Substitutions in a nanobody against a Streptomyces anti-sigma factor antagonist

Target, the anti-sigma factor antagonist: MSGALRVHIVEERGRLAVVAAAGDLDMSTAGDFHNAATGLIAEHPDLVVDLAGVEFCDSSGFNALLRVQRRVHEAGGRFALAAAPEPVARLLTLAGGGDDLFALYRGWEQGAEALSR

Starting nanobody, numbered sequentially rather than by an antibody scheme: QVQLVETGGGLVQAGGSLRLSCAASGSTSGIYVVGWFRQAPGKEREFVATIFVDIGLTYYADSVKGRFTISRDNGKNMVYLQMHSLKPEDTAIYYCAALVSSGGGRPTQYLYWGQGTQVTVSS

Here is the predicted structure of the unmutated complex.
Amino acid sequence: MSGALRVHIVEERGRLAVVAAAGDLDMSTAGDFHNAATGLIAEHPDLVVDLAGVEFCDSSGFNALLRVQRRVHEAGGRFALAAAPEPVARLLTLAGGGDDLFALYRGWEQGAEALSR
Amino acid sequence: QVQLVETGGGLVQAGGSLRLSCAASGSTSGIYVVGWFRQAPGKEREFVATIFVDIGLTYYADSVKGRFTISRDNGKNMVYLQMHSLKPEDTAIYYCAALVSSGGGRPTQYLYWGQGTQVTVSS
Repeated sequence: MSGALRVHIVEERGRLAVVAAAGDLDMSTAGDFHNAATGLIAEHPDLVVDLAGVEFCDSSGFNALLRVQRRVHEAGGRFALAAAPEPVARLLTLAGGGDDLFALYRGWEQGAEALSR
Repeated sequence: QVQLVETGGGLVQAGGSLRLSCAASGSTSGIYVVGWFRQAPGKEREFVATIFVDIGLTYYADSVKGRFTISRDNGKNMVYLQMHSLKPEDTAIYYCAALVSSGGGRPTQYLYWGQGTQVTVSS
């Protein structure tokens, strides 16, 4: 049995892209997620990841989020997570509330607005 | 099911050191995040430190940075909190917590807490 992850573009405009992830963000899917997200940076250095559909996230998946953020920051962009569901929220709780790690928003629209300023 | 037991608490003078241990038992192969929290009388539980055990990523509350170190014993289901330069305001019950992935086709996540160990720092 394998976990599956679907990634699709929700919004593209100017410097901004919003992508949504759904399914399992884990060792078997982290590479595909990383490639999909970082593939947008050349045209859209500001990135929001909508996590509402993520059903499972392990340390590999969480690390993939950190690695994408690093790539975005290296490109001079800004990075945000939106709609972090319970599997991701539990990790953020144990890591001290998550505010030190990521910019967090309730929904992708709020994240997109913030990064467009 | 995972059970967590904290040990190593006690009475220590200000400026002293203690090492807390969090021992995990049961179905422990799915543990991937362990954190330490503390609760002083009349206060809310607060974050102290965490480790992502597979990748070694660590985080600390500002109040303990430079004084506390979280670590893992690779050969055992043990996570440690090494505390140095202890202050009276570090007095609290210290709890470990673990996030565990349970197996099967579509894995789920569970959060477990220990019973706590008392740390008392006298001036």

All structures and changes in binding described here are computed predictions, and none has been checked by experiment.

1. L57→F in CDR2 is predicted to stabilize the complex. The leucine only grazes target L66, whereas the phenylalanine packs against target F62, L66 and L101, probably because its larger ring fills this hydrophobic patch better. This design becomes the current lead.

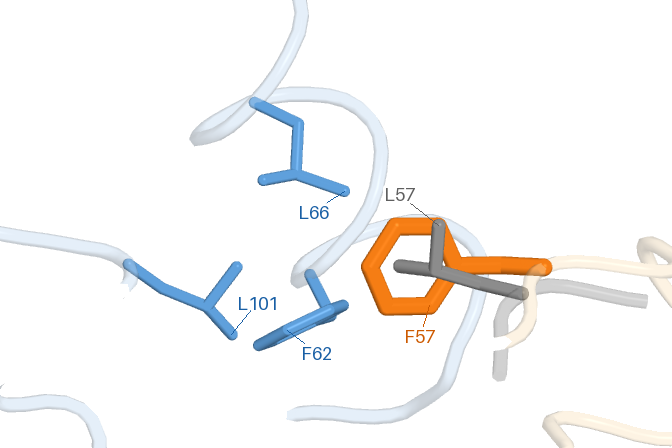
L57→F beside target F62, L66 and L101, with the old side chain gray, the new one orange and target residues blue. The close-ups each come from a single predicted structure, whose polar contacts are dashed; the text goes by what most predictions agree on, which may be fewer bonds.

2. S101→Q/Y110→F, both in CDR3, scores about level with the current lead and is not kept. Glutamine packs on target F56, which serine hardly reaches, while position 110 gives up a marginal contact with target R90.

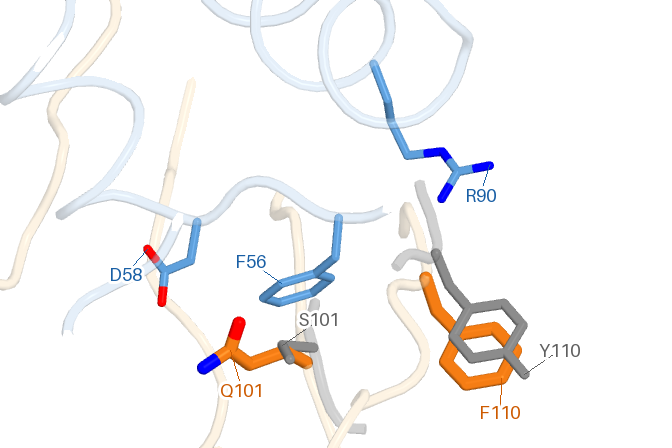
S101→Q/Y110→F with target F56, D58 and R90.

3. F57→Y/R106→Y scores far below the current lead. Y57 keeps target L66 but loses F62 and L101, perhaps because its hydroxyl suits that nonpolar patch poorly. In CDR3, replacing R106 removes salt bridges to target D24 and E55. Either loss could be responsible.

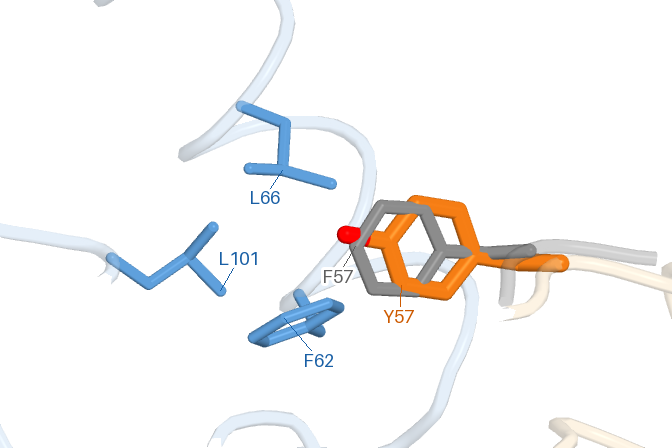
F57→Y with target F62, L66 and L101.

4. F52→Y in CDR2 is predicted to destabilize the complex severely. The phenylalanine rests against target S59, F62 and L91. The variant has no reliable modelled pose, so we can only infer that this largely hydrophobic site has no room or partner for a hydroxyl.

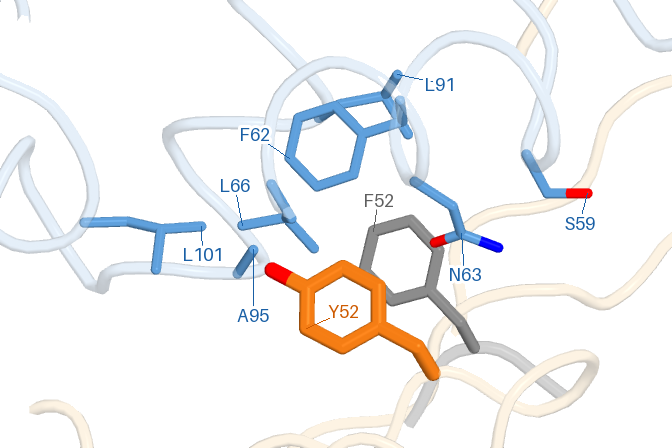
F52→Y amid target S59, F62, L91 and neighbouring residues.

5. With D54→T/R106→K, the design falls far below the current lead. D54 in CDR2 had hydrogen-bonded to target S59, and R106 had paired with target D24 and E55. Although lysine retains the positive charge, the variant cannot be placed with confidence, and the two effects cannot be separated.

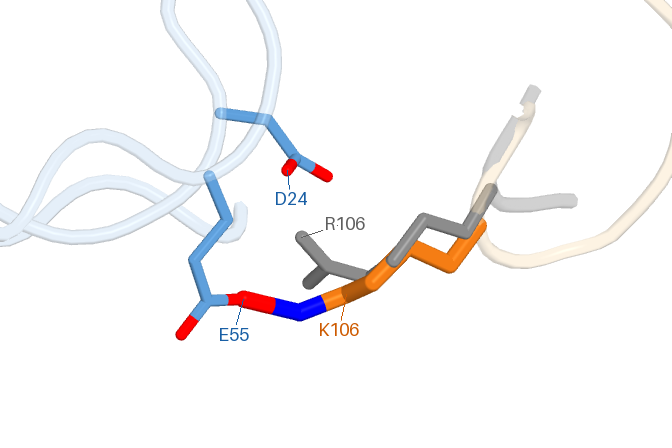
R106→K near target D24 and E55.

6. R106→L/Y110→M is predicted to destabilize the complex. Leucine cannot form salt bridges with target D24 and E55 and merely brushes target M1, while M110 finds no lasting contact. The lost charge pairing is a plausible cause, though this step does not isolate it.

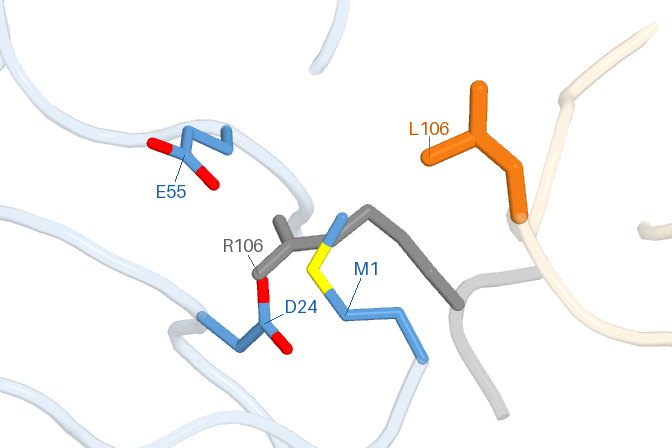
R106→L with target M1, D24 and E55.

7. S101→W leaves predicted stability essentially unchanged and is not adopted. The indole packs on target F56, improving on the serine's faint contact, but binder Q109 loses its hydrogen bonds to target C57 and R90. These gains and losses may cancel.

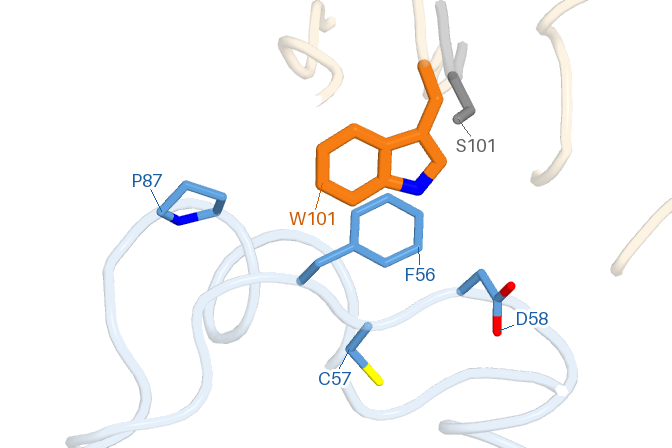
S101→W with target F56, C57, D58 and P87.

8. L99→R in CDR3 scores far below the current lead. The leucine packs against target R90 and L91, and no dependable pose emerges without it. Arginine would put a positive charge beside target R90 and on a nonpolar surface, both probably unfavorable.

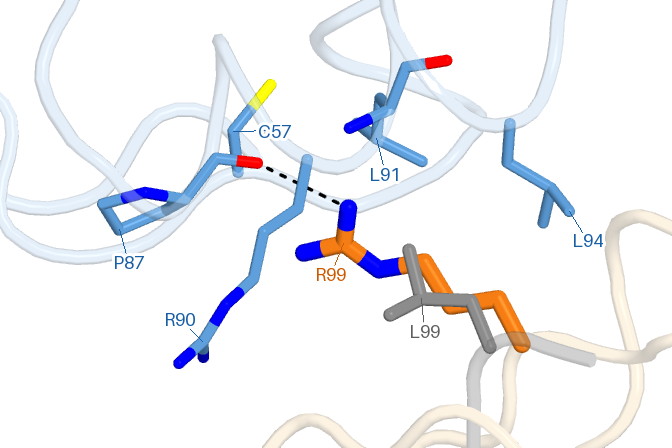
L99→R near target R90, L91 and L94.

9. I31→N/S101→W is predicted to stabilize the complex. In CDR1, N31 lightly touches target D58 and S59, where isoleucine had no steady partner. W101 now packs on target F56, C57, D58 and L91 and hydrogen-bonds to the C57 backbone. Since tryptophan alone was neutral, asparagine may help it settle, although I31→N is not tested by itself. Both substitutions enter the current lead.

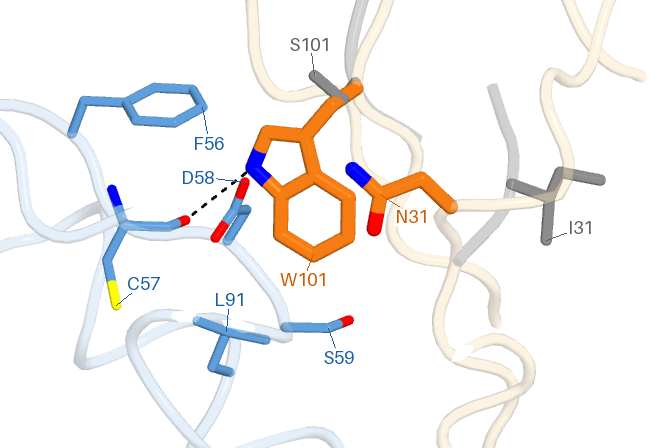
I31→N/S101→W with target F56, C57, D58, S59 and L91.

10. L111→E in CDR3 scores above the current lead and is carried forward. The leucine only skims target L94, and the glutamate has no steady contact, so direct interactions do not explain the gain. The pose shifts, which may matter more: binder V33 and F37 leave target L94, binder F47 moves from target A95 to G97, and binder F57 and Y59 gain target A95 and G96, respectively.

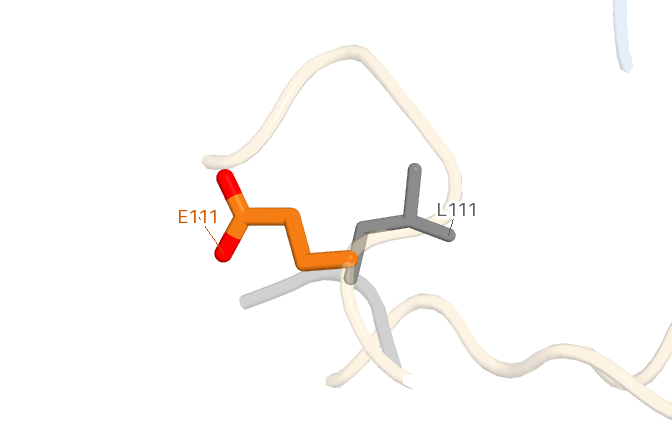
L111→E, with the old binder laid onto the new pose and no target residue close enough to draw.

11. Y59→N/G104→R is predicted to destabilize the complex greatly. In CDR2, Y59 packs on target G96, D99 and L101 and hydrogen-bonds to D99. Asparagine trades all this for a hydrogen bond to the backbone of target A95. Position 104 in CDR3 makes no steady contact as either glycine or arginine.

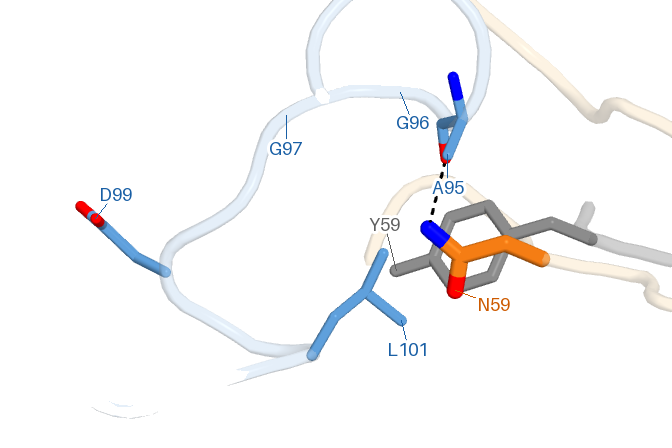
Y59→N with target A95, G96, D99 and L101.

12. Y59→N alone also scores far below the current lead, so it suffices for a large loss. The asparagine reaches target G96 and the A95 backbone, but neither D99 nor L101. The site seems to need tyrosine's length, with a ring for packing and a hydroxyl for the aspartate.

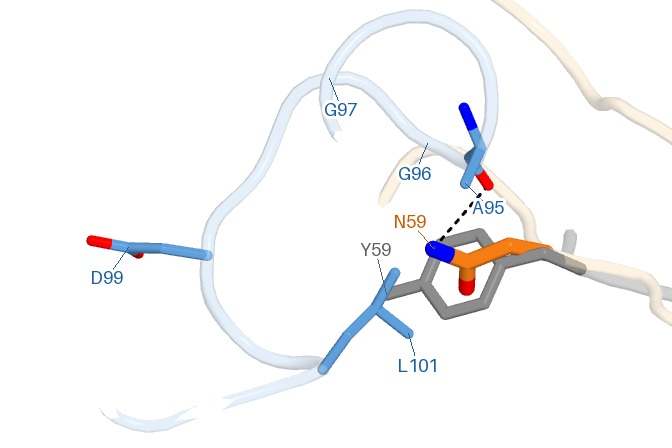
Y59→N on its own, beside target A95, G96, D99 and L101.

13. Y110→E is predicted to destabilize the complex. In the current lead, Y110 packs on target L94, a hydrophobic contact that glutamate does not replace. Elsewhere, binder Y59 loses target D99 and binder F57 loses target A95, while framework residues F37 and F47 gain packing.

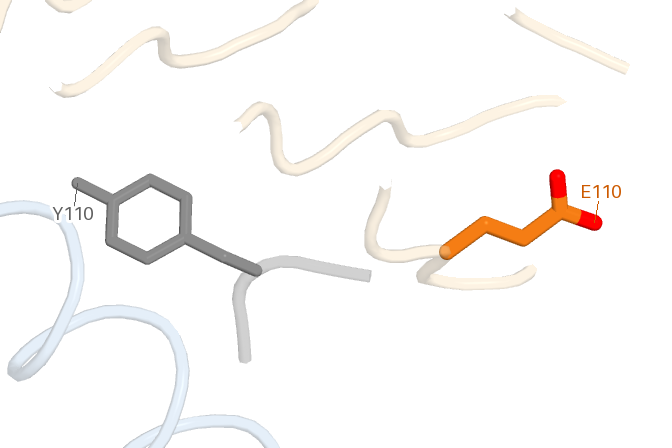
Y110→E, with the old binder laid onto the new pose and no target residue within drawing range.

14. R106→P drops the design far below the current lead. Arginine forms a salt bridge with target D24 and packs on target F56, whereas proline lies against target P87 and L91. That new packing apparently cannot make up for the lost ion pair, and proline may also distort CDR3.

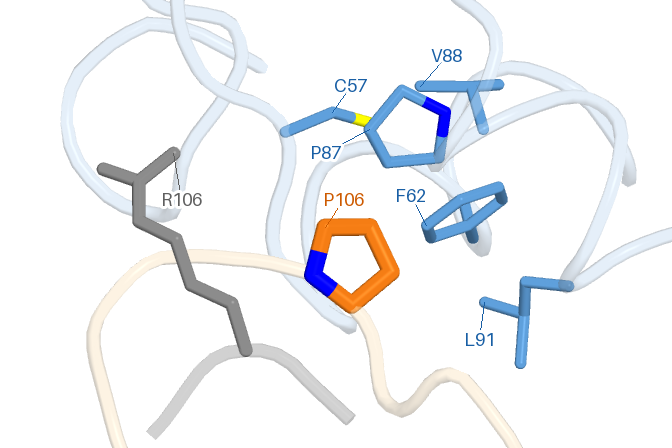
R106→P near target P87 and L91, with the old binder laid onto the new pose.

15. D54→Y is predicted to destabilize the complex sharply. By now the aspartate makes only slight contact with target S59, and tyrosine has no steady partner, so local contacts explain little. The damage may be indirect, as binder F52 loses target L91, binder F57 loses target A95, and the salt bridge from binder R106 to target D24 disappears.

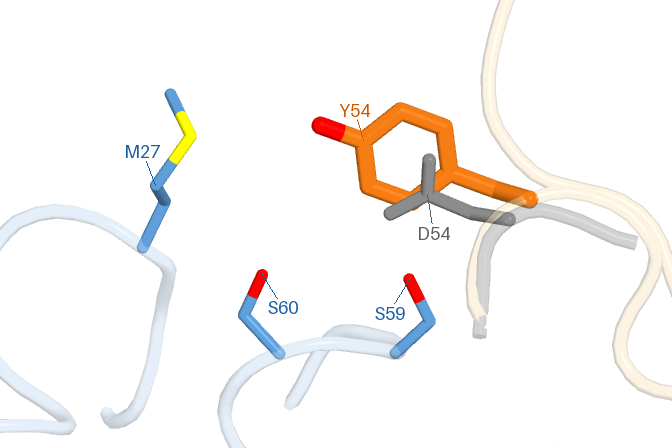
D54→Y with target M27, S59 and S60.

16. Y110→D scores roughly the same as the current lead and is not retained. Like glutamate, aspartate gives up target L94, and binder F57 and Y59 suffer the same losses. The contacts do not explain why the two acids fare differently, but the tyrosine appears replaceable.

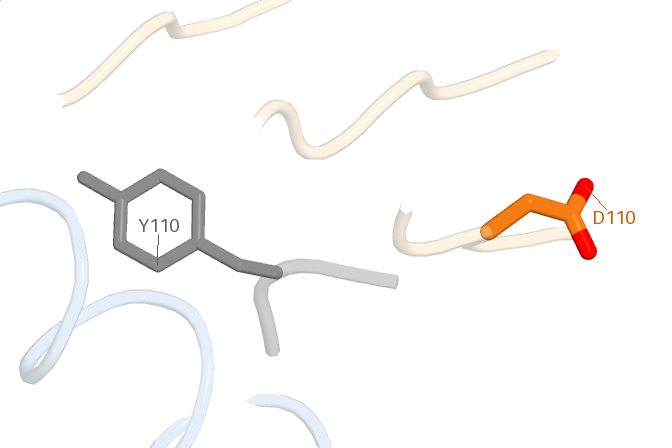
Y110→D, with the old binder laid onto the new pose and no target residue near enough to show.

17. R106→G scores far below the current lead. Without a side chain, this position loses both the salt bridge to target D24 and the packing on target F56. Together with the proline result, this suggests that the arginine itself anchors the loop.

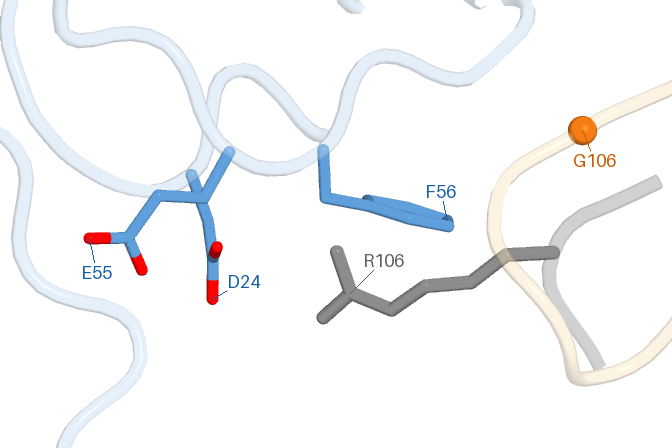
R106→G with target D24, E55 and F56.

The best design overall comes from step 10 and carries I31→N/L57→F/S101→W/L111→E. It scores far above the starting nanobody, and its interface is predicted with confidence.

Its sequence: QVQLVETGGGLVQAGGSLRLSCAASGSTSGNYVVGWFRQAPGKEREFVATIFVDIGFTYYADSVKGRFTISRDNGKNMVYLQMHSLKPEDTAIYYCAALVWSGGGRPTQYEYWGQGTQVTVSS

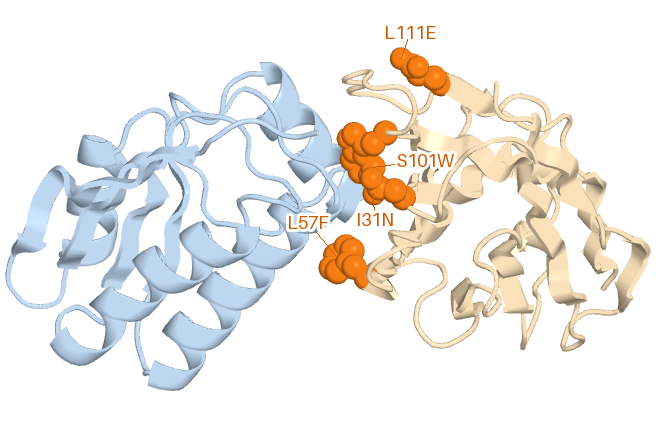
The final complex, with the target pale blue, the binder pale orange and side chains that differ from the start as orange spheres.

For this target, the predictions favor aromatic residues in CDR2 over the hydrophobic surface formed by target F62, L66, L91, A95 and L101. Phenylalanine suits binder positions 52 and 57, while position 59 favors a tyrosine that can also hydrogen-bond to target D99. In CDR3, they favor arginine at 106 to pair with target D24 and lie on F56. Tryptophan at 101 covers target F56, D58, S59 and L91, but helps only alongside N31, which hydrogen-bonds to target S59 in the final model. Glutamate at 111 is favored, possibly through its effect on the pose, and position 110 tolerates some change.

The predictions argue against a hydroxyl on the ring at binder position 52, a bulky aromatic at 54, a short polar side chain at 59 and a positive charge in place of L99. Every variant lacking binder R106 also scores lower, whether that substitution is made alone or with another.